# Refining a nanobody against N-(5'-phosphoribosyl)anthranilate isomerase

The target was N-(5'-phosphoribosyl)anthranilate isomerase from Rhodobacterales, or possibly one domain of it. The site combined helices and loops bearing both hydrophobic and charged side chains.

Target sequence: MAVLPPQMTADVWLAQLFGSNEARRGGVVKRKVRDVERLVGRKRFLDELDRLGFQAVENGRHFVVFCNALPITRLR

Starting nanobody: QLQLVESGGGLVQAGGSMRLSCAASRNIGLMAMGWHRQAPGKQRELVAKIIAVKIDYADSVKGRFTISRDNTKNTVYLQMNSLKVEDTAVYYCAASELYSSQPYWGQGTQVTVSS

In silico complex, binder last:
Amino acid sequence: MAVLPPQMTADVWLAQLFGSNEARRGGVVKRKVRDVERLVGRKRFLDELDRLGFQAVENGRHFVVFCNALPITRLR
Amino acid sequence: QLQLVESGGGLVQAGGSMRLSCAASRNIGLMAMGWHRQAPGKQRELVAKIIAVKIDYADSVKGRFTISRDNTKNTVYLQMNSLKVEDTAVYYCAASELYSSQPYWGQGTQVTVSS
Repeated sequence: MAVLPPQMTADVWLAQLFGSNEARRGGVVKRKVRDVERLVGRKRFLDELDRLGFQAVENGRHFVVFCNALPITRLR
Repeated sequence: QLQLVESGGGLVQAGGSMRLSCAASRNIGLMAMGWHRQAPGKQRELVAKIIAVKIDYADSVKGRFTISRDNTKNTVYLQMNSLKVEDTAVYYCAASELYSSQPYWGQGTQVTVSS
């Protein structure tokens, strides 16, 4: 995806994120907190994570989403 | 296009176990997958579903049935333990993309639990 359309909805944004090759293979995706809050809203985003069963962490200005069910262990 | 083929059904005594398989014609990834069943004279009911990695069960099967997905084989399983006569039904596999309302259905496989 080269350019986001100016009329992008939360549902389209989420579908592009979680329909991506990285997400579909059960990988890890990272997005800016500001973009998520502006384009989707924090509640809608967290509800979607609950619906899909994904875990996520907030690290500074980013959300990091683990598109799998594997346990997360903090090493430091 | 997605085709789903169920297998593994048959006759089993109450208290027994059976594993159903649902083979998909292409990569299923994190698709929403589920098992439904329809007993004679009853409406089709959800048994188990997996949406991406979230798993849910009908109350009547919790603790006895386990849904799982093997993406390397494009297959979803339903492990059924401690089977009861009331589990007798045709079991259907269903699938949809995460952001689509269009379901795909298999042809169904008969499970008969005898006392």

All structures and changes in binding described here were computed, not measured. Numbering runs sequentially along each chain, not by an antibody scheme. Residues belong to the nanobody unless marked as the target's. Each round was compared with the working design, the best so far.

## Round 1: Ile51Lys/Val53Pro

In CDR2, Ile51 grazed target Arg51 and Leu52. Val53 shared a backbone hydrogen bond with target Leu52 and lay against target Gly53, Phe54, Asn68 and Ala69. The predicted call was much worse binding, with no reliable pose, so the starting design stayed. Proline lacks an amide hydrogen and may have disrupted the backbone pairing.

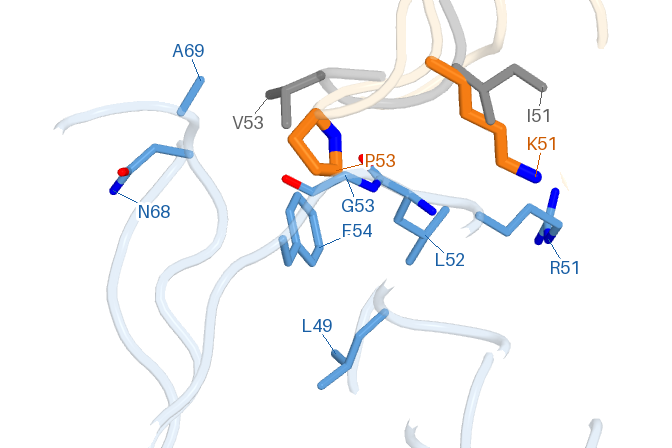
Ile51Lys/Val53Pro overlaid on the earlier pose, with old side chains gray, new ones orange, and target residues including Leu52 and Phe54 blue. These views use one predicted model apiece and draw its polar contacts as dashes; the text follows the consensus of the predictions, so the two can differ.

## Round 2: Gly29Asp/Ile51Thr/Val53Ala

Gly29 in CDR1, which brushed target Arg24, changed alongside the same CDR2 pair. The combination was predicted to impair binding severely. No dependable complex emerged, perhaps because both CDR2 residues lost hydrophobic surface.

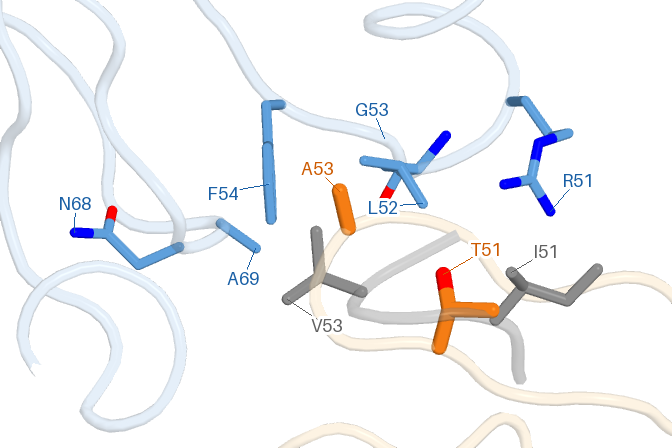
Ile51Thr/Val53Ala overlaid near target Arg51, Leu52 and Phe54.

## Round 3: Leu30Tyr/Ala52Val/Val53Leu

Leu30 touched target Arg24 and Phe54, while Ala52, like Val53, met target Leu52 and Phe54. Swapped into the working design, these changes left predicted binding about the same and were not kept.

Tyr30 added a hydrogen bond to the target Phe18 backbone, and Leu53 preserved valine's contacts. However, Val52 lost touch with target Leu52, and Lys54 lost its hydrogen bonds to target Asp50 and Leu52. Gains and losses may have cancelled.

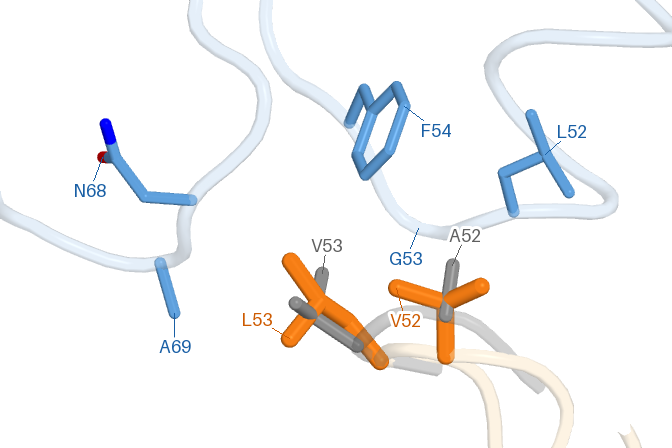
Ala52Val/Val53Leu beside target Leu52, Gly53 and Phe54.

## Round 4: Ile51Tyr/Tyr99Glu

Ile51 made only glancing contact, whereas Tyr99 in CDR3 rested on target Leu14, Ala15 and Glu48, hydrogen-bonding to the last. On this prediction, the pair would make binding far weaker. The pose was unresolved, but glutamate would plausibly be repelled by target Glu48.

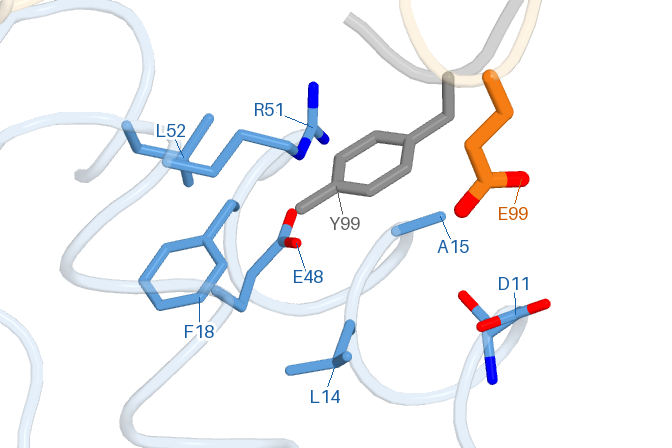
Tyr99Glu overlaid near target Leu14, Ala15 and Glu48.

## Round 5: Val53Asn/Tyr99Val

Val53 had engaged the target's loops and Tyr99 its helices. The variant was annotated as sharply lowering predicted affinity. It could not be placed reliably, possibly because packing suffered at both patches.

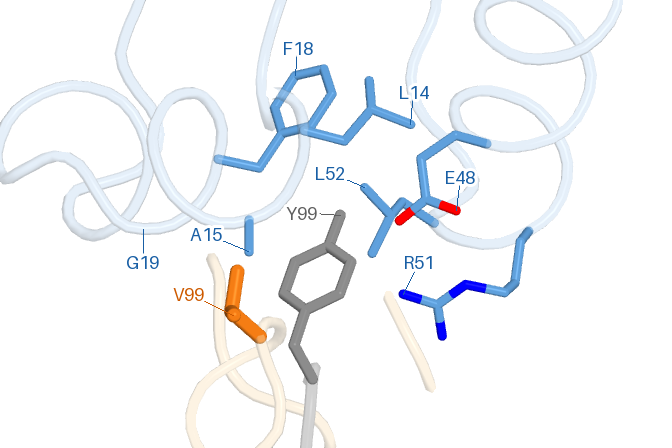
Tyr99Val beside target Leu14, Ala15 and Glu48.

## Round 6: Ala52Val/Lys54Met/Leu98Val

All three original residues touched target Leu52, and Lys54 also hydrogen-bonded to the target Asp50 backbone. The computed verdict was much poorer binding, without a trustworthy pose. Methionine cannot donate lysine's side-chain hydrogen bonds, which may have contributed.

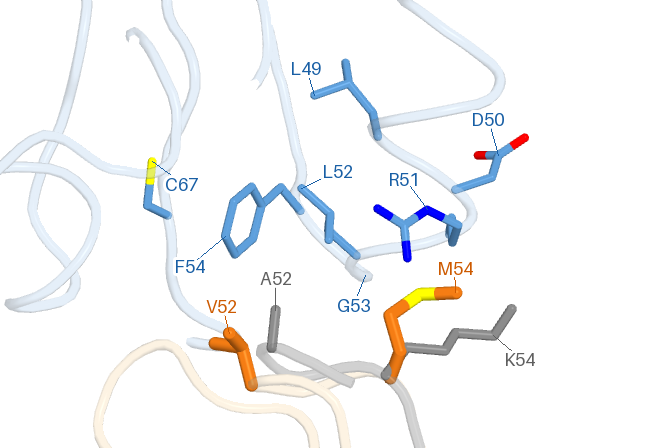
Ala52Val/Lys54Met overlaid near target Asp50, Leu52 and Phe54.

## Round 7: Leu98Arg/Tyr99Trp

Leu98 leaned on target Leu52, and Tyr99 bonded to target Glu48. Replacing both was predicted to weaken binding greatly. No settled pose resulted; arginine may have been unwelcome near target Arg51, and tryptophan lacks tyrosine's hydroxyl.

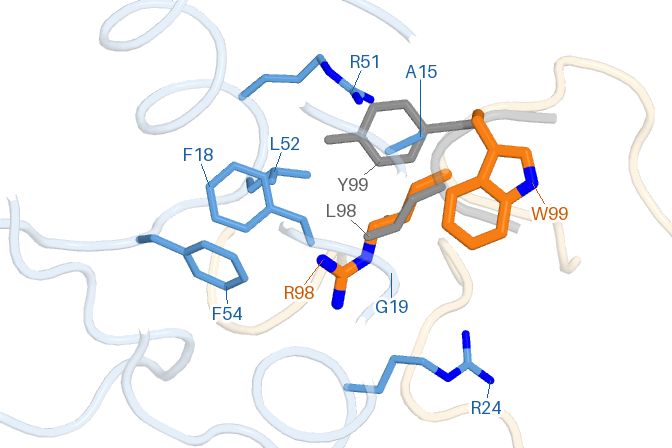
Leu98Arg/Tyr99Trp overlaid near target Phe18, Arg51 and Leu52.

## Round 8: Leu30Val/Leu98Asn/Tyr99Asn

The original side chains covered target Phe54, Leu52 and Leu14, respectively. Introduced into the working design, the changes badly impaired modelled binding and left the pose uncertain. Small polar asparagines were presumably poor substitutes on this hydrophobic surface.

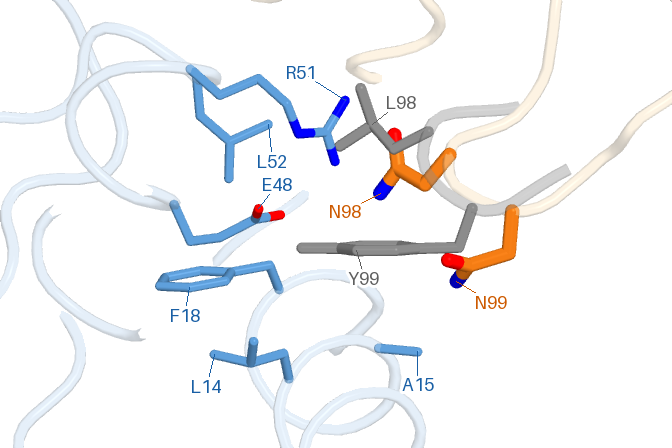
Leu98Asn/Tyr99Asn overlaid near target Leu14, Glu48 and Leu52.

## Round 9: Ile51Val/Val53Thr

Ile51 skimmed target Leu52, and Val53 nestled against the adjoining loop. As predicted here, these conservative changes would make binding much weaker. No reliable contacts explained so large a loss, although burying threonine's hydroxyl could have been costly.

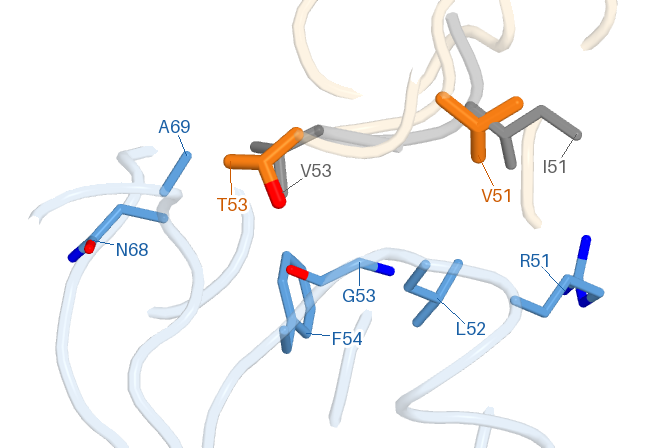
Ile51Val/Val53Thr overlaid near target Leu52, Phe54 and Ala69.

## Round 10: Ala52Gly/Lys54Arg

Ala52 sat against target Leu52 and Phe54, while Lys54 bonded to the target's backbone. The variant was classed as strongly lowering expected affinity, and its placement was unclear. Glycine may have loosened CDR2, or arginine may have fitted poorly despite preserving the charge.

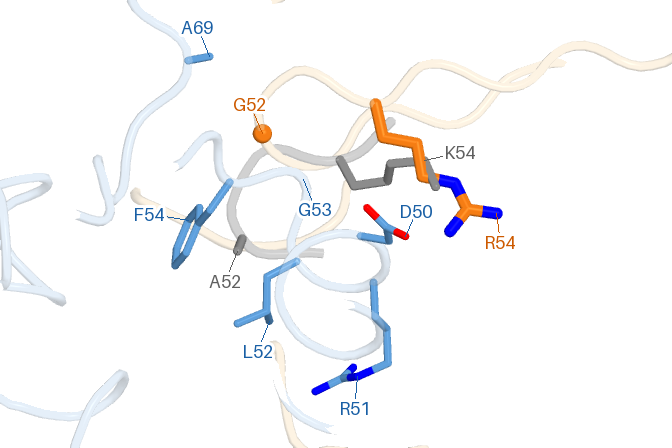
Ala52Gly/Lys54Arg beside target Asp50, Leu52 and Phe54.

## Round 11: Leu30Val/Ile51Val

Leu30 contacted target Arg24 and Phe54, and Ile51 scarcely reached target Leu52. The predicted call was no real difference, so the working design stood.

Val30 retained only target Arg24, Val51 settled against target Leu52, and Val53 shifted its backbone bond to target Gly53. This tolerance of Val51 suggested that Thr53 had been the greater liability in round 9.

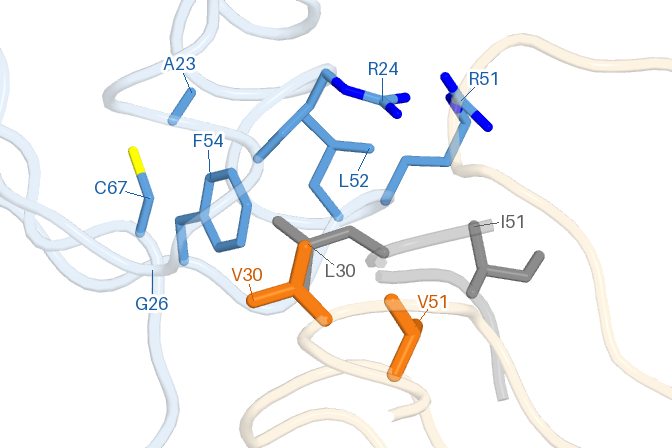
Leu30Val/Ile51Val beside target Arg24, Leu52 and Phe54.

## Round 12: Leu30Thr/Ala52Met/Tyr99Trp

Leu30 and Ala52 shared target Phe54, while Tyr99 reached target Glu48. These changes were predicted to impair binding, though less drastically than the earlier losses. The pose was unreliable, leaving the missing tyrosine hydroxyl as only one possible cause.

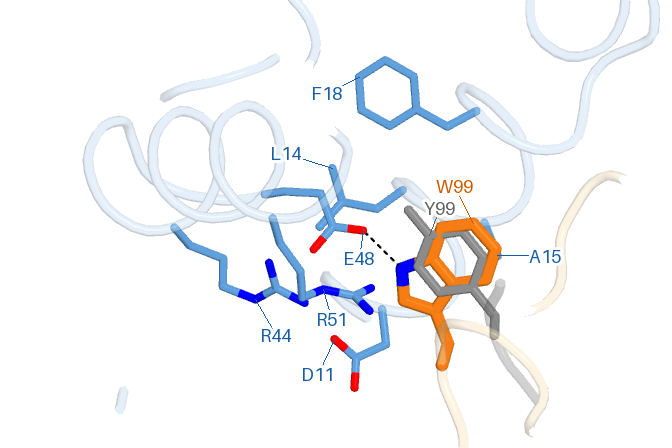
Tyr99Trp beside target Leu14, Phe18 and Glu48.

## Round 13: Val53Pro/Leu98Phe

Val53 met target Leu52 through backbone pairing, and Leu98 through packing. Placed in the working design, the changes greatly reduced predicted binding. No convincing pose remained, and proline may again have disturbed the pairing.

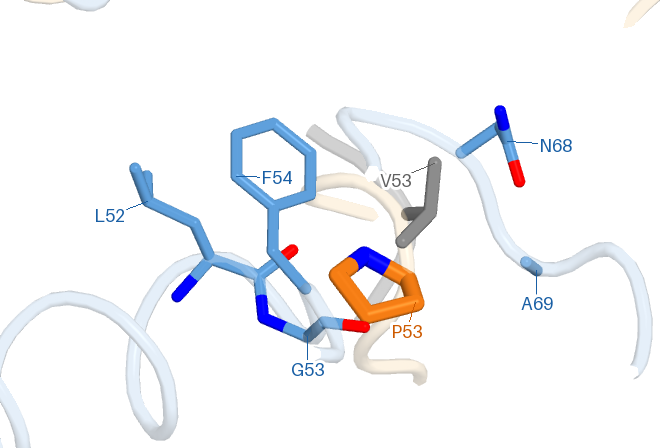
Val53Pro overlaid near target Leu52, Gly53 and Phe54.

## Round 14: Lys54Tyr/Leu98Tyr

Lys54 and Leu98 both rested against target Leu52. On this prediction, two tyrosines would make binding far weaker. The complex was poorly defined, but the rings may have crowded that part of the site.

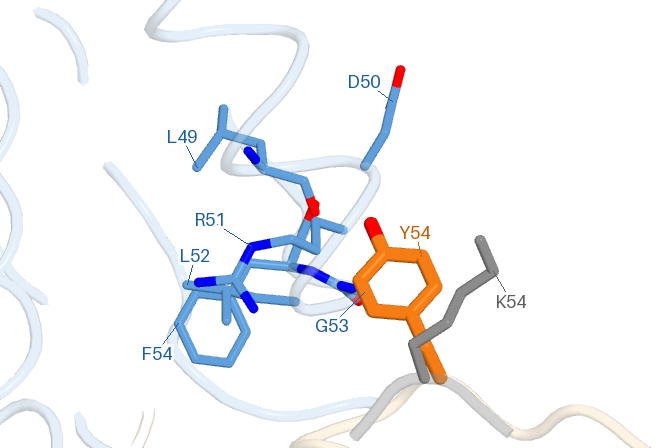
Lys54Tyr overlaid near target Asp50, Arg51 and Leu52.

## Round 15: Glu97Trp/Leu98Tyr

Glu97 formed a salt bridge with target Arg24, and Leu98 touched target Leu52. The prediction marked this variant as strongly affinity-lowering. Without a credible pose, lost charge and added bulk both remained plausible causes.

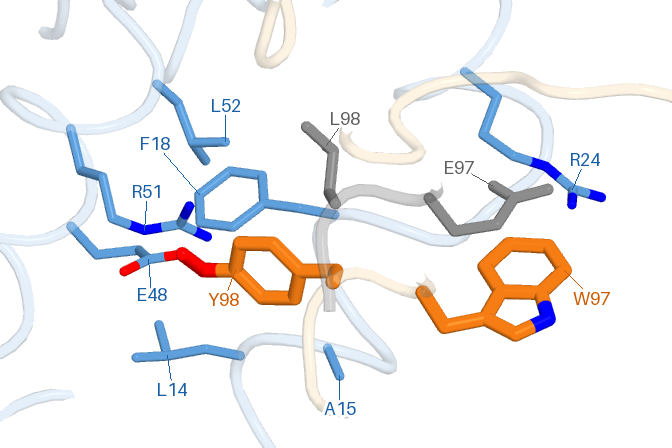
Glu97Trp/Leu98Tyr beside target Arg24, Arg51 and Leu52.

## Round 16: Gly29Asp/Ala52Lys/Gln102Lys

Gly29 brushed target Arg24, Ala52 touched target Leu52 and Phe54, and Gln102 in CDR3 had no consistent partner. The predicted call was much better binding, and this variant became the working design.

Lys52 kept alanine's contacts and added a hydrogen bond to the target Phe18 backbone. Asp29 lay against target Arg24, while Lys102 still made no lasting contact. Leu30 moved from target Arg24 and Phe54 to target Gly19. Ile51 and Leu98 gained packing against target Leu52 and Arg51, respectively, and Lys54 lost its bond to target Asp50.

Lysine plausibly suited position 52 because its hydrocarbon stem could cross hydrophobic surface while its amine reached a carbonyl. Aspartate likewise complemented the target's arginine, but no change was tested alone.

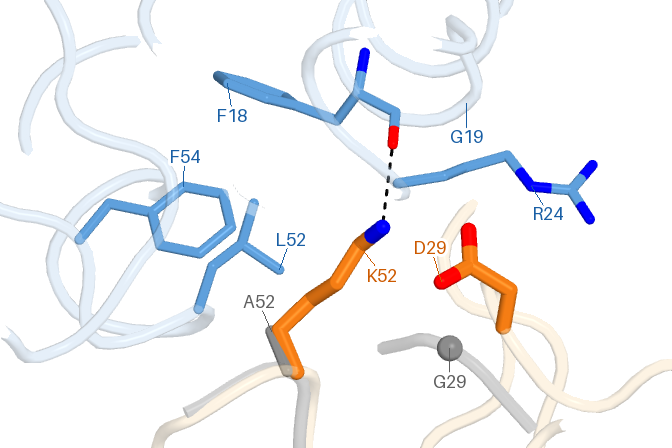
Gly29Asp/Ala52Lys beside target Phe18, Arg24 and Phe54.

## Round 17: Asn27Asp/Met31Phe

In CDR1, Asn27 lightly touched target Arg24, and Met31 had no persistent target contact. The pair was predicted to improve binding, and both changes were carried forward. Asp27 formed a salt bridge with target Arg24, a likely source of the gain. Phe31 found no steady partner, although an indirect contribution remained possible.

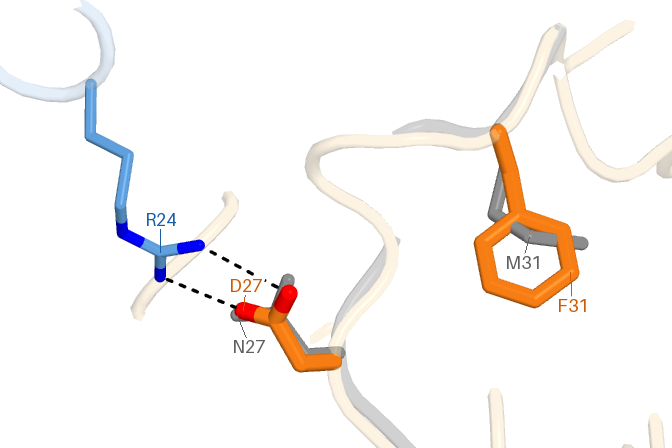
Asn27Asp/Met31Phe shown with target Arg24.

## Round 18: Asp27Asn/Val53Ala

Asp27 held that salt bridge, and Val53 still lay against the target's loops. Swapped into the working design, these changes impaired predicted binding and were dropped. Asn27 only grazed target Arg24, and Leu30 lost contact with target Ala15. Ala53 kept valine's partners, so the lost salt bridge seemed the likelier cause, though thinner packing could have contributed.

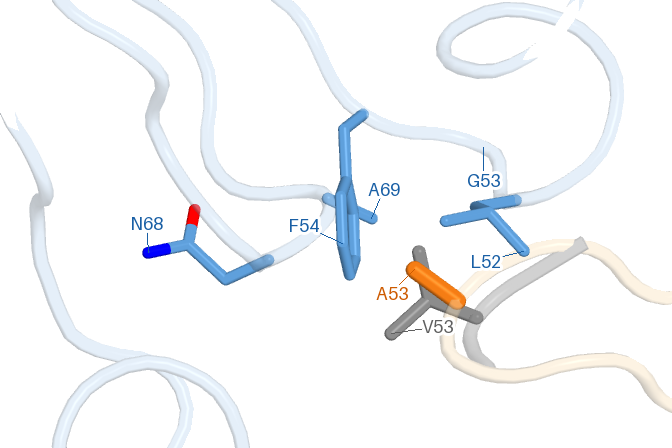
Val53Ala beside target Leu52, Phe54 and Ala69.

## What the predictions favored

The best design came from round 17 and carried Asn27Asp/Gly29Asp/Met31Phe/Ala52Lys/Gln102Lys. Its interface was modelled with confidence, and it was predicted to bind far better than the starting nanobody.

Final sequence: QLQLVESGGGLVQAGGSMRLSCAASRDIDLFAMGWHRQAPGKQRELVAKIIKVKIDYADSVKGRFTISRDNTKNTVYLQMNSLKVEDTAVYYCAASELYSSKPYWGQGTQVTVSS

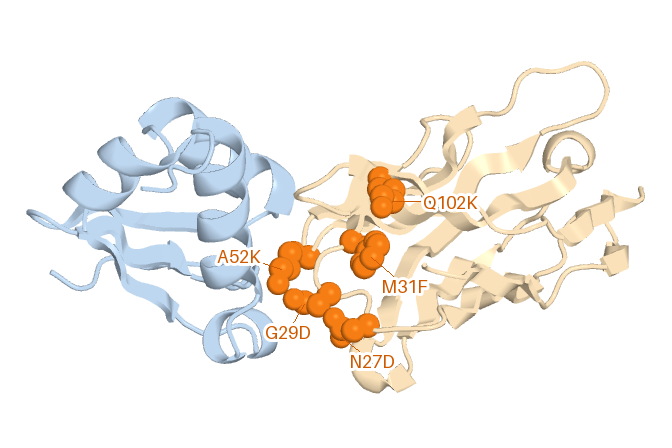
The final complex, with the target pale blue, the nanobody pale orange and the changed side chains as orange spheres.

The predictions favored acidic side chains at positions 27 and 29, both of which formed salt bridges with target Arg24 in the final model. In CDR2, they favored a long hydrogen-bond donor, Lys52, reaching target Phe18, with compact, hydrophobic Val53 and neighboring Lys54 pairing with the backbone of target Leu52. In CDR3, they favored aliphatic Leu98 against target Arg51, and Tyr99 spanning target Asp11, Leu14 and Ala15 while bonding to target Glu48.

Positions 30 and 51 tolerated some hydrophobic substitution. The predictions argued against proline or polar residues at position 53 and against replacing Lys54, Leu98 or Tyr99, although each of these warnings came from changes tested in combination.